The target is a pyridoxamine 5'-phosphate oxidase N-terminal domain-containing protein from Eubacteriales.

Target sequence: MPRLNSEIQGIFSKQDVFPVATAALDGTPNVVPMSFVKVLDEESLLIVDNFMNKTRKNLEANPVMAVSIWDLQSGKSYQIKGKTTFVDSGKIFDDARAWVVEKMPILQPKAAVILKVEKIYNCSPGPNIGQEV

Starting nanobody, numbered sequentially along the chain: QVQLQESGGGLVQAGGSLRLTCALSERPDSFAALGWFRQPPGKEREFVASLLWAYGSTHYTDSVKGRFTISRDNAENTLYLQMNSLKTEDTAVYYCAAVRASSLFTRERFLYWGQGTQVTVSS

All structures and binding outcomes here are computed predictions, not assay results.

## Candidate 1: neighbours in CDR2

What do Ala54 to Ser and Tyr55 to Phe in the nanobody do to binding?

Prediction: Essentially nothing. The starting design remains the template, the best design so far, on which each candidate is built.

Without tyrosine's hydroxyl, Phe55 loses the hydrogen bonds to the backbone of target Phe51 and Asn53, though its ring still lies against that loop. Ser54, like alanine, only grazes target Phe51. The lost bonds appear dispensable.

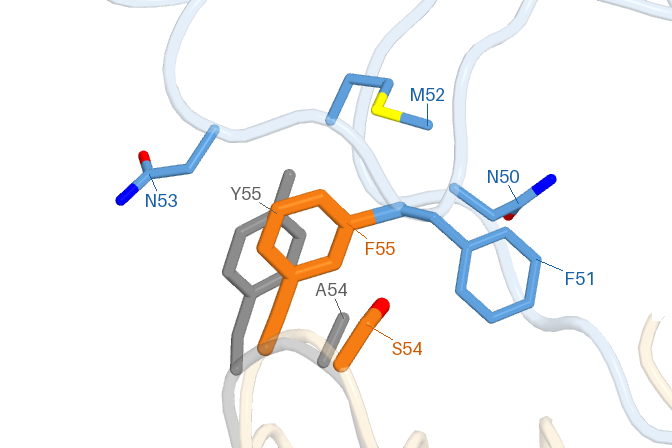
Tyr55 to Phe and Ala54 to Ser beside target Asn50, Phe51, Met52 and Asn53, with old side chains gray, new ones orange and target residues blue. Each close-up shows one of several predicted models, with close polar atoms joined by dashes; the text goes by what most predictions agree on, which may be fewer bonds.

## Candidate 2: polar residues in CDR3

What consequence do Ala97 to Asn, Phe105 to Gln and Arg109 to Ser have for binding?

Prediction: Binding becomes much weaker.

In the template, Phe105 rests on target Val17 and Pro33, Arg109 lies along target Phe36, Lys103 and Met104, and Ala97 skims target Ile106. The candidate cannot be placed reliably on the target. Putting polar groups against these largely hydrophobic surfaces is a plausible cause.

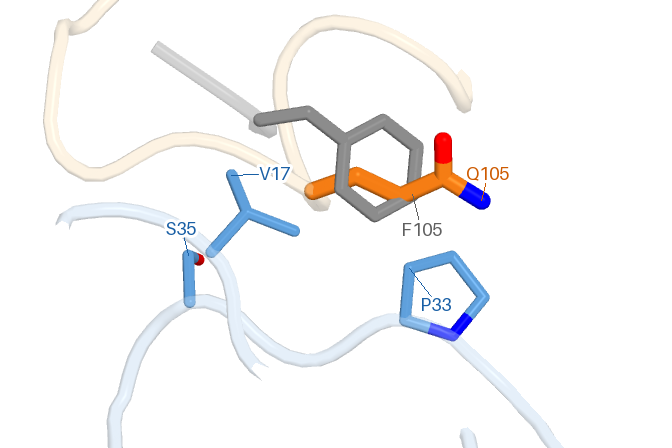
Phe105 to Gln, with target Val17, Pro33 and Ser35.

## Candidate 3: serine, leucine and proline

Which binds more tightly, the template or a candidate with Tyr55 to Ser, Val99 to Leu and Arg109 to Pro?

Prediction: The candidate, which becomes the template.

In CDR3, Val99 reaches only target Met104, whereas the longer Leu99 also meets target Ile106 and Leu107. Ser55 and Pro109 give up most of their predecessors' contacts, while Ser50 gains packing against target Ile106 and Phe105 against target Met34. Better hydrophobic coverage probably outweighs the losses, although no substitution is tested alone.

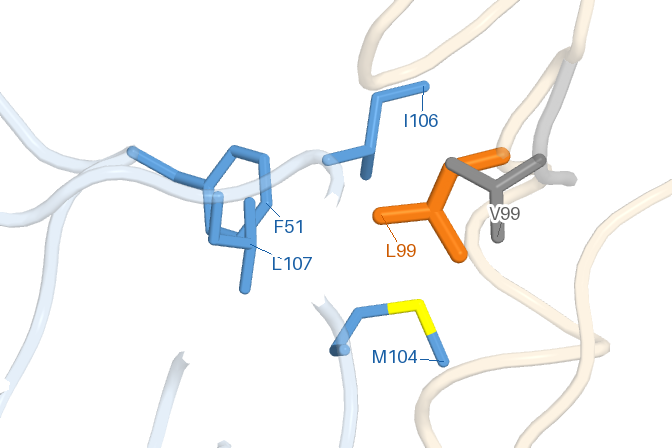
Val99 to Leu, with target Phe51, Met104, Ile106 and Leu107.

## Candidate 4: conservative changes across the loops

Are Ala33 to Val, Leu52 to Ile, Phe105 to Tyr and Glu108 to Asp together a gain, a loss or neutral for binding?

Prediction: Neutral, so the template stays.

Val33 adds contact with target Phe51, Ile52 shifts there from target Asn50, and Pro109 settles against target Lys103 and Met104. Meanwhile, Tyr105 loses target Met34 and Ser35, and Ser50 lets go of target Ile106. Position 108 makes no lasting contact either way. The gains and losses may cancel.

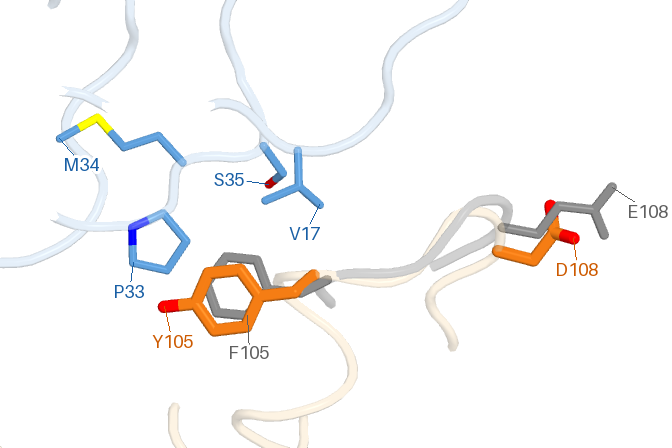
Phe105 to Tyr and Glu108 to Asp, with target Val17, Pro33, Met34 and Ser35.

## Candidate 5: aromatic rings in CDR3

What do Leu99 to Phe, Thr106 to Val and Phe110 to Asn do to binding?

Prediction: They impair it severely.

Phe99 keeps leucine's partners and adds target Phe51, but Leu104 loses that same residue and its backbone hydrogen bond to target Ser35. Phe105 also leaves target Val17. The new ring may crowd the loop, or positions 106 and 110, which hardly meet the target, may help hold its shape.

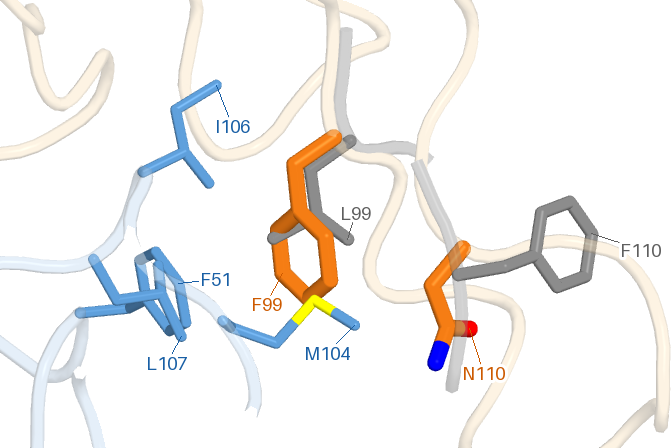
Leu99 to Phe and Phe110 to Asn, with target Phe51, Met104, Ile106 and Leu107.

## Candidate 6: CDR2 and position 107

How does binding respond to Ser50 to Asn, Leu52 to Ile, Ala54 to Ser and Arg107 to Lys?

Prediction: It becomes stronger, and all four substitutions enter the template.

Binder Asn50 preserves the hydrogen bond to the backbone of target Ile106. Ile52 moves onto target Phe51, whose backbone now bonds to the Ser54 hydroxyl. The Thr58 backbone gains a bond to target Lys110, while His59 loses its bond to target Gln108. Lys107 touches target Asp16 without arginine's salt bridge. A better-seated CDR2 may explain the gain, though Ile52 and Ser54 each also appear in a neutral candidate.

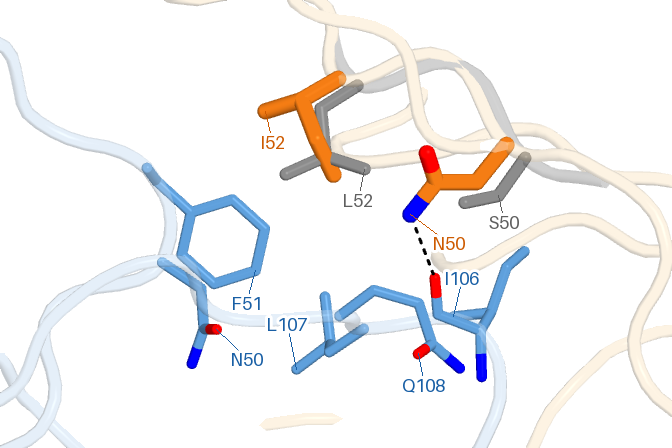
Leu52 to Ile and Ser50 to Asn, with target Asn50, Phe51, Ile106, Leu107 and Gln108.

## Candidate 7: revisiting starting residues

Compare the template with a candidate carrying Asn50 to Ser and Pro109 to Arg: which binds more tightly?

Prediction: The template does.

Arg109 exchanges proline's contact with target Lys103 for target Met104 and a hydrogen bond to the backbone of target Ser35. Ser50 still bonds to target Ile106 and His59 regains its bond to target Gln108, but Thr58 loses its link to target Lys110. Added contacts do not guarantee better predicted binding.

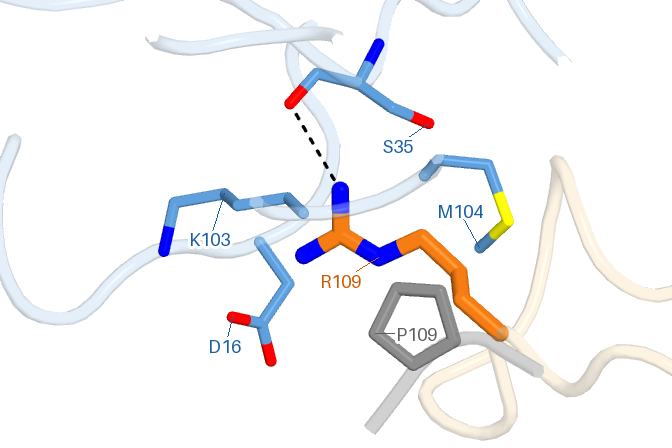
Pro109 to Arg, with target Asp16, Ser35, Lys103 and Met104.

## Candidate 8: charge and size

Gain, loss or neutral: how do Asn50 to Ser, Ser55 to Asp, Phe105 to Leu and Lys107 to Arg rate?

Prediction: A loss.

Arg107 restores the salt bridge to target Asp16, but the smaller Leu105 misses target Met34, and Asp55 finds no stable partner. The hydrogen bonds from Ser54 to target Phe51 and from Thr58 to target Lys110 disappear. The salt bridge apparently cannot compensate.

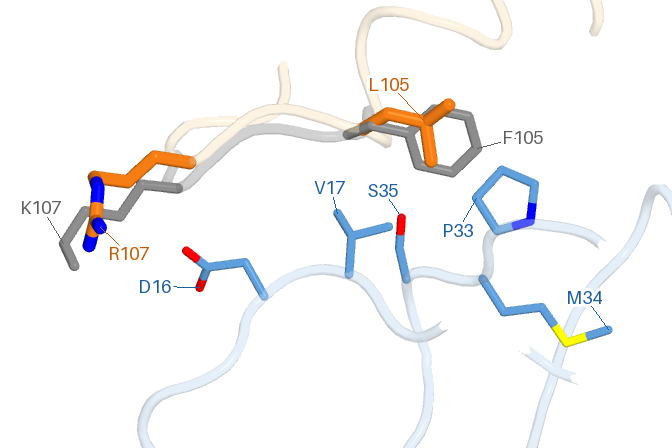
Phe105 to Leu and Lys107 to Arg, with target Asp16, Val17, Pro33, Met34 and Ser35.

## Candidate 9: CDR1 and CDR2

What do Ala33 to Gln, Ser54 to Gly, Ser55 to Leu and His59 to Asn do to binding?

Prediction: They impair it greatly.

Gln33 puts a larger, polar side chain against hydrophobic target Ile106, probably a poor match. Gly54 loses the bond to target Phe51, while Leu55 meets target Asn53. Asn59 trades target Gln108 for a bond to target Lys110, which Thr58 releases. Framework Phe47 also parts from target Ile106.

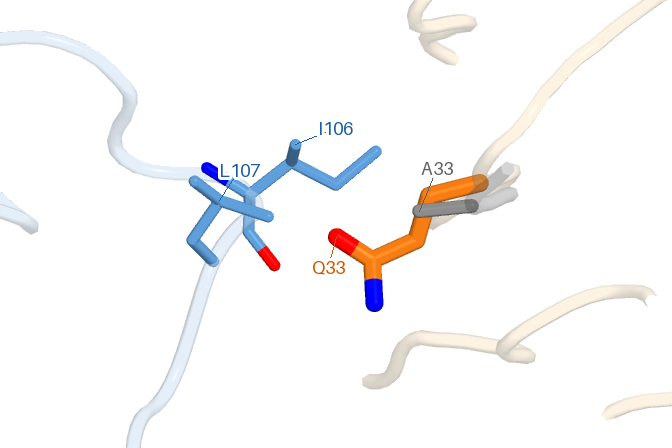
Ala33 to Gln, with target Ile106 and Leu107.

## Candidate 10: positions 99 and 110

What consequence do Leu99 to Pro and Phe110 to Tyr have for binding?

Prediction: Binding becomes far weaker.

The template's Leu99 nestles among target Phe51, Met104, Ile106 and Leu107, while Phe110 only brushes target Met104. No dependable complex emerges for the candidate. Proline likely falls short of this patch and may distort the CDR3 backbone.

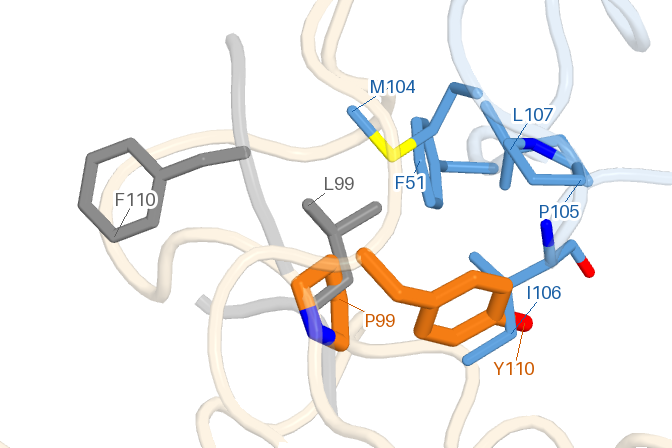
Leu99 to Pro and Phe110 to Tyr laid onto the template's pose, with target Phe51, Met104, Pro105, Ile106 and Leu107.

## Candidate 11: redistributing bulk

Which binds more tightly, the template or a candidate with Gly35 to Ala, His59 to Phe, Leu99 to Phe and Phe105 to Gly?

Prediction: The template, by a wide margin.

Gly105 has no side chain to cover target Val17, Pro33 and Met34. Phe99 loses target Leu107, and Leu104 again leaves target Phe51, supporting the idea of crowding. New contacts, including Ala35 with target Ile106 and Phe59 with target Arg97, seem insufficient.

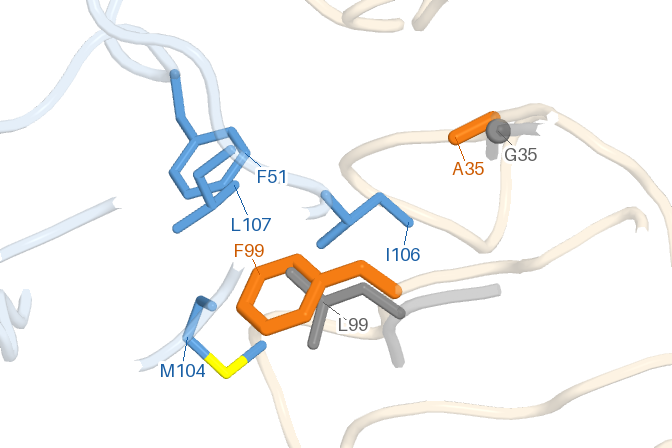
Leu99 to Phe and Gly35 to Ala, with target Phe51, Met104, Ile106 and Leu107.

## Candidate 12: positions 50 and 109

Is Asn50 to Ser with Pro109 to Phe a gain, a loss or neutral?

Prediction: A loss.

Phe109 leaves target Lys103 and spreads over target Ser35, Phe36 and Met104. As in candidates 7 and 8, Ser50 comes with loss of the bond from Thr58 to target Lys110. The pattern suggests that binder Asn50 helps position CDR2, although it never changes alone.

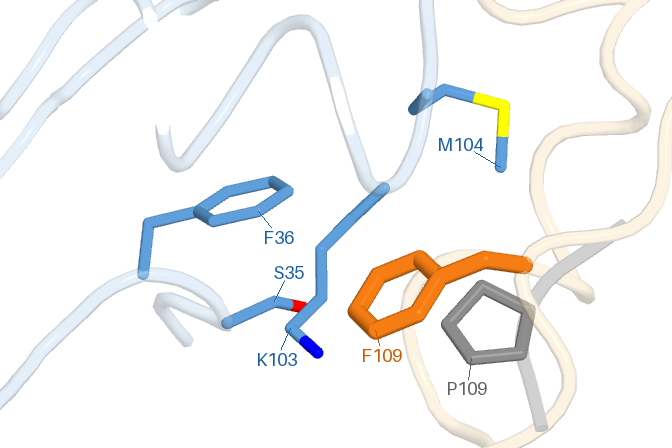
Pro109 to Phe, with target Ser35, Phe36, Lys103 and Met104.

## Candidate 13: larger side chains

What do Ser55 to Thr, Ala97 to Phe and Phe105 to Tyr do to binding?

Prediction: They impair it sharply.

Thr55 meets target Phe51 and Asn53 more fully, while Tyr105 loses target Met34. Phe97 presses on target Ile106, and Leu111 loses both that residue and target Met104. The bulky ring at 97 may displace a useful neighbour.

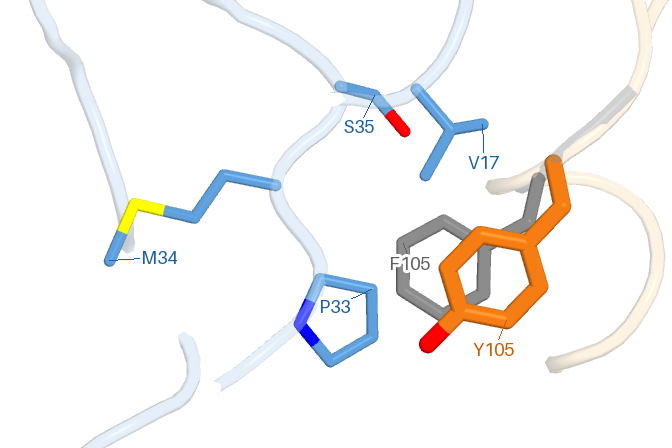
Phe105 to Tyr, with target Val17, Pro33, Met34 and Ser35.

## Candidate 14: shifting polarity

How does binding respond to Leu34 to Ile, Ser54 to Val, Leu99 to Glu and Phe105 to Tyr?

Prediction: It becomes much weaker.

Glu99 loses target Phe51 and Leu107 and brings a charge against target Met104 and Ile106, where shedding its water is probably costly. Val54 cannot make serine's hydrogen bond, and Tyr105 again misses target Met34. Position 34 stays marginal to the interface.

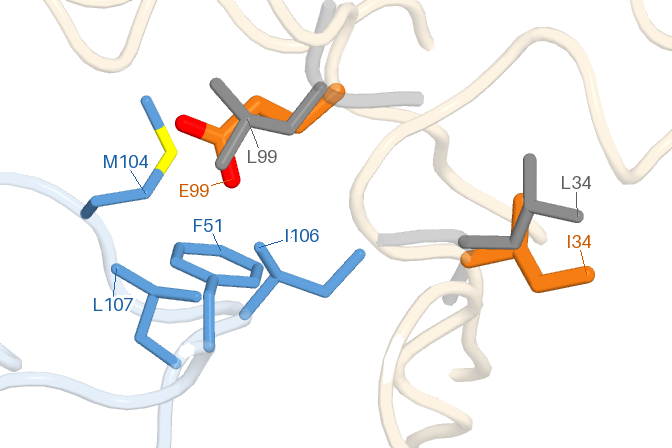
Leu99 to Glu and Leu34 to Ile, with target Phe51, Met104, Ile106 and Leu107.

## Candidate 15: leucines in CDR1

Compare the template with a candidate carrying Pro28 to Leu and Ala32 to Leu: which binds more tightly?

Prediction: The candidate, and both substitutions are kept.

Position 32 touches target Phe51 before and after, and position 28 has no persistent partner, so the contacts alone do not explain the gain. Leu32 may cover more of the ring, or removing proline may let CDR1 settle differently.

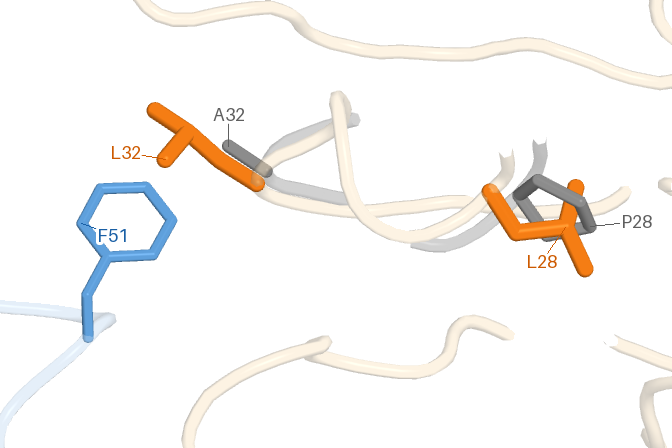
Ala32 to Leu and Pro28 to Leu, with target Phe51.

## What the target wants

Candidate 15, which inherits the substitutions of candidates 3 and 6, is the best overall and is predicted to bind far better than the starting nanobody, with a confidently modelled interface.

Final sequence: QVQLQESGGGLVQAGGSLRLTCALSERLDSFLALGWFRQPPGKEREFVANLIWSSGSTHYTDSVKGRFTISRDNAENTLYLQMNSLKTEDTAVYYCAALRASSLFTKEPFLYWGQGTQVTVSS

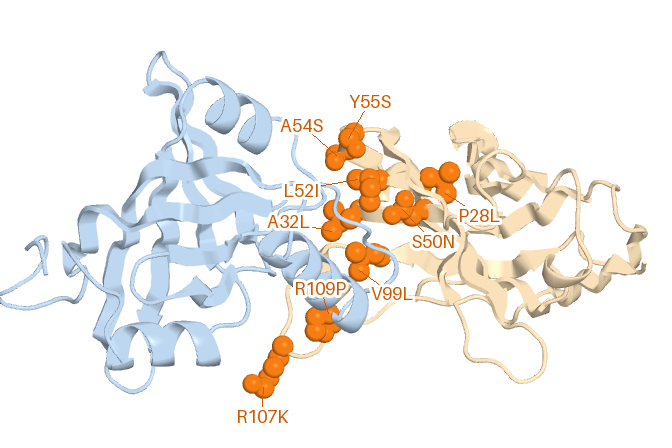
The final complex, with the target pale blue, the binder pale orange and side chains that differ from the start as orange spheres.

The predictions favor well-fitted hydrophobic side chains around target Phe51, Met104, Ile106 and Leu107. Binder Leu32, Ile52 and Leu104 meet the phenylalanine, while Ala33, Leu99, Leu111 and framework Phe37 and Phe47 line the loop carrying the others. Binder Phe105 covers a second patch at target Val17, Pro33 and Met34. An aromatic ring seems preferred there, with tyrosine tolerated in one combination.

In CDR2, they favor compact polar residues that bond to the target's backbone, Asn50 and Ser54, along with the Thr58 backbone bond to target Lys110. Neither a large residue at binder position 55 or 109 nor a salt bridge to target Asp16 appears necessary.

Judging from combined substitutions, the predictions disfavor phenylalanine, proline or glutamate at binder position 99, a return to serine at 50, smaller or non-aromatic residues at 105, and bulky or polar side chains at 33 and 97, beside target Ile106.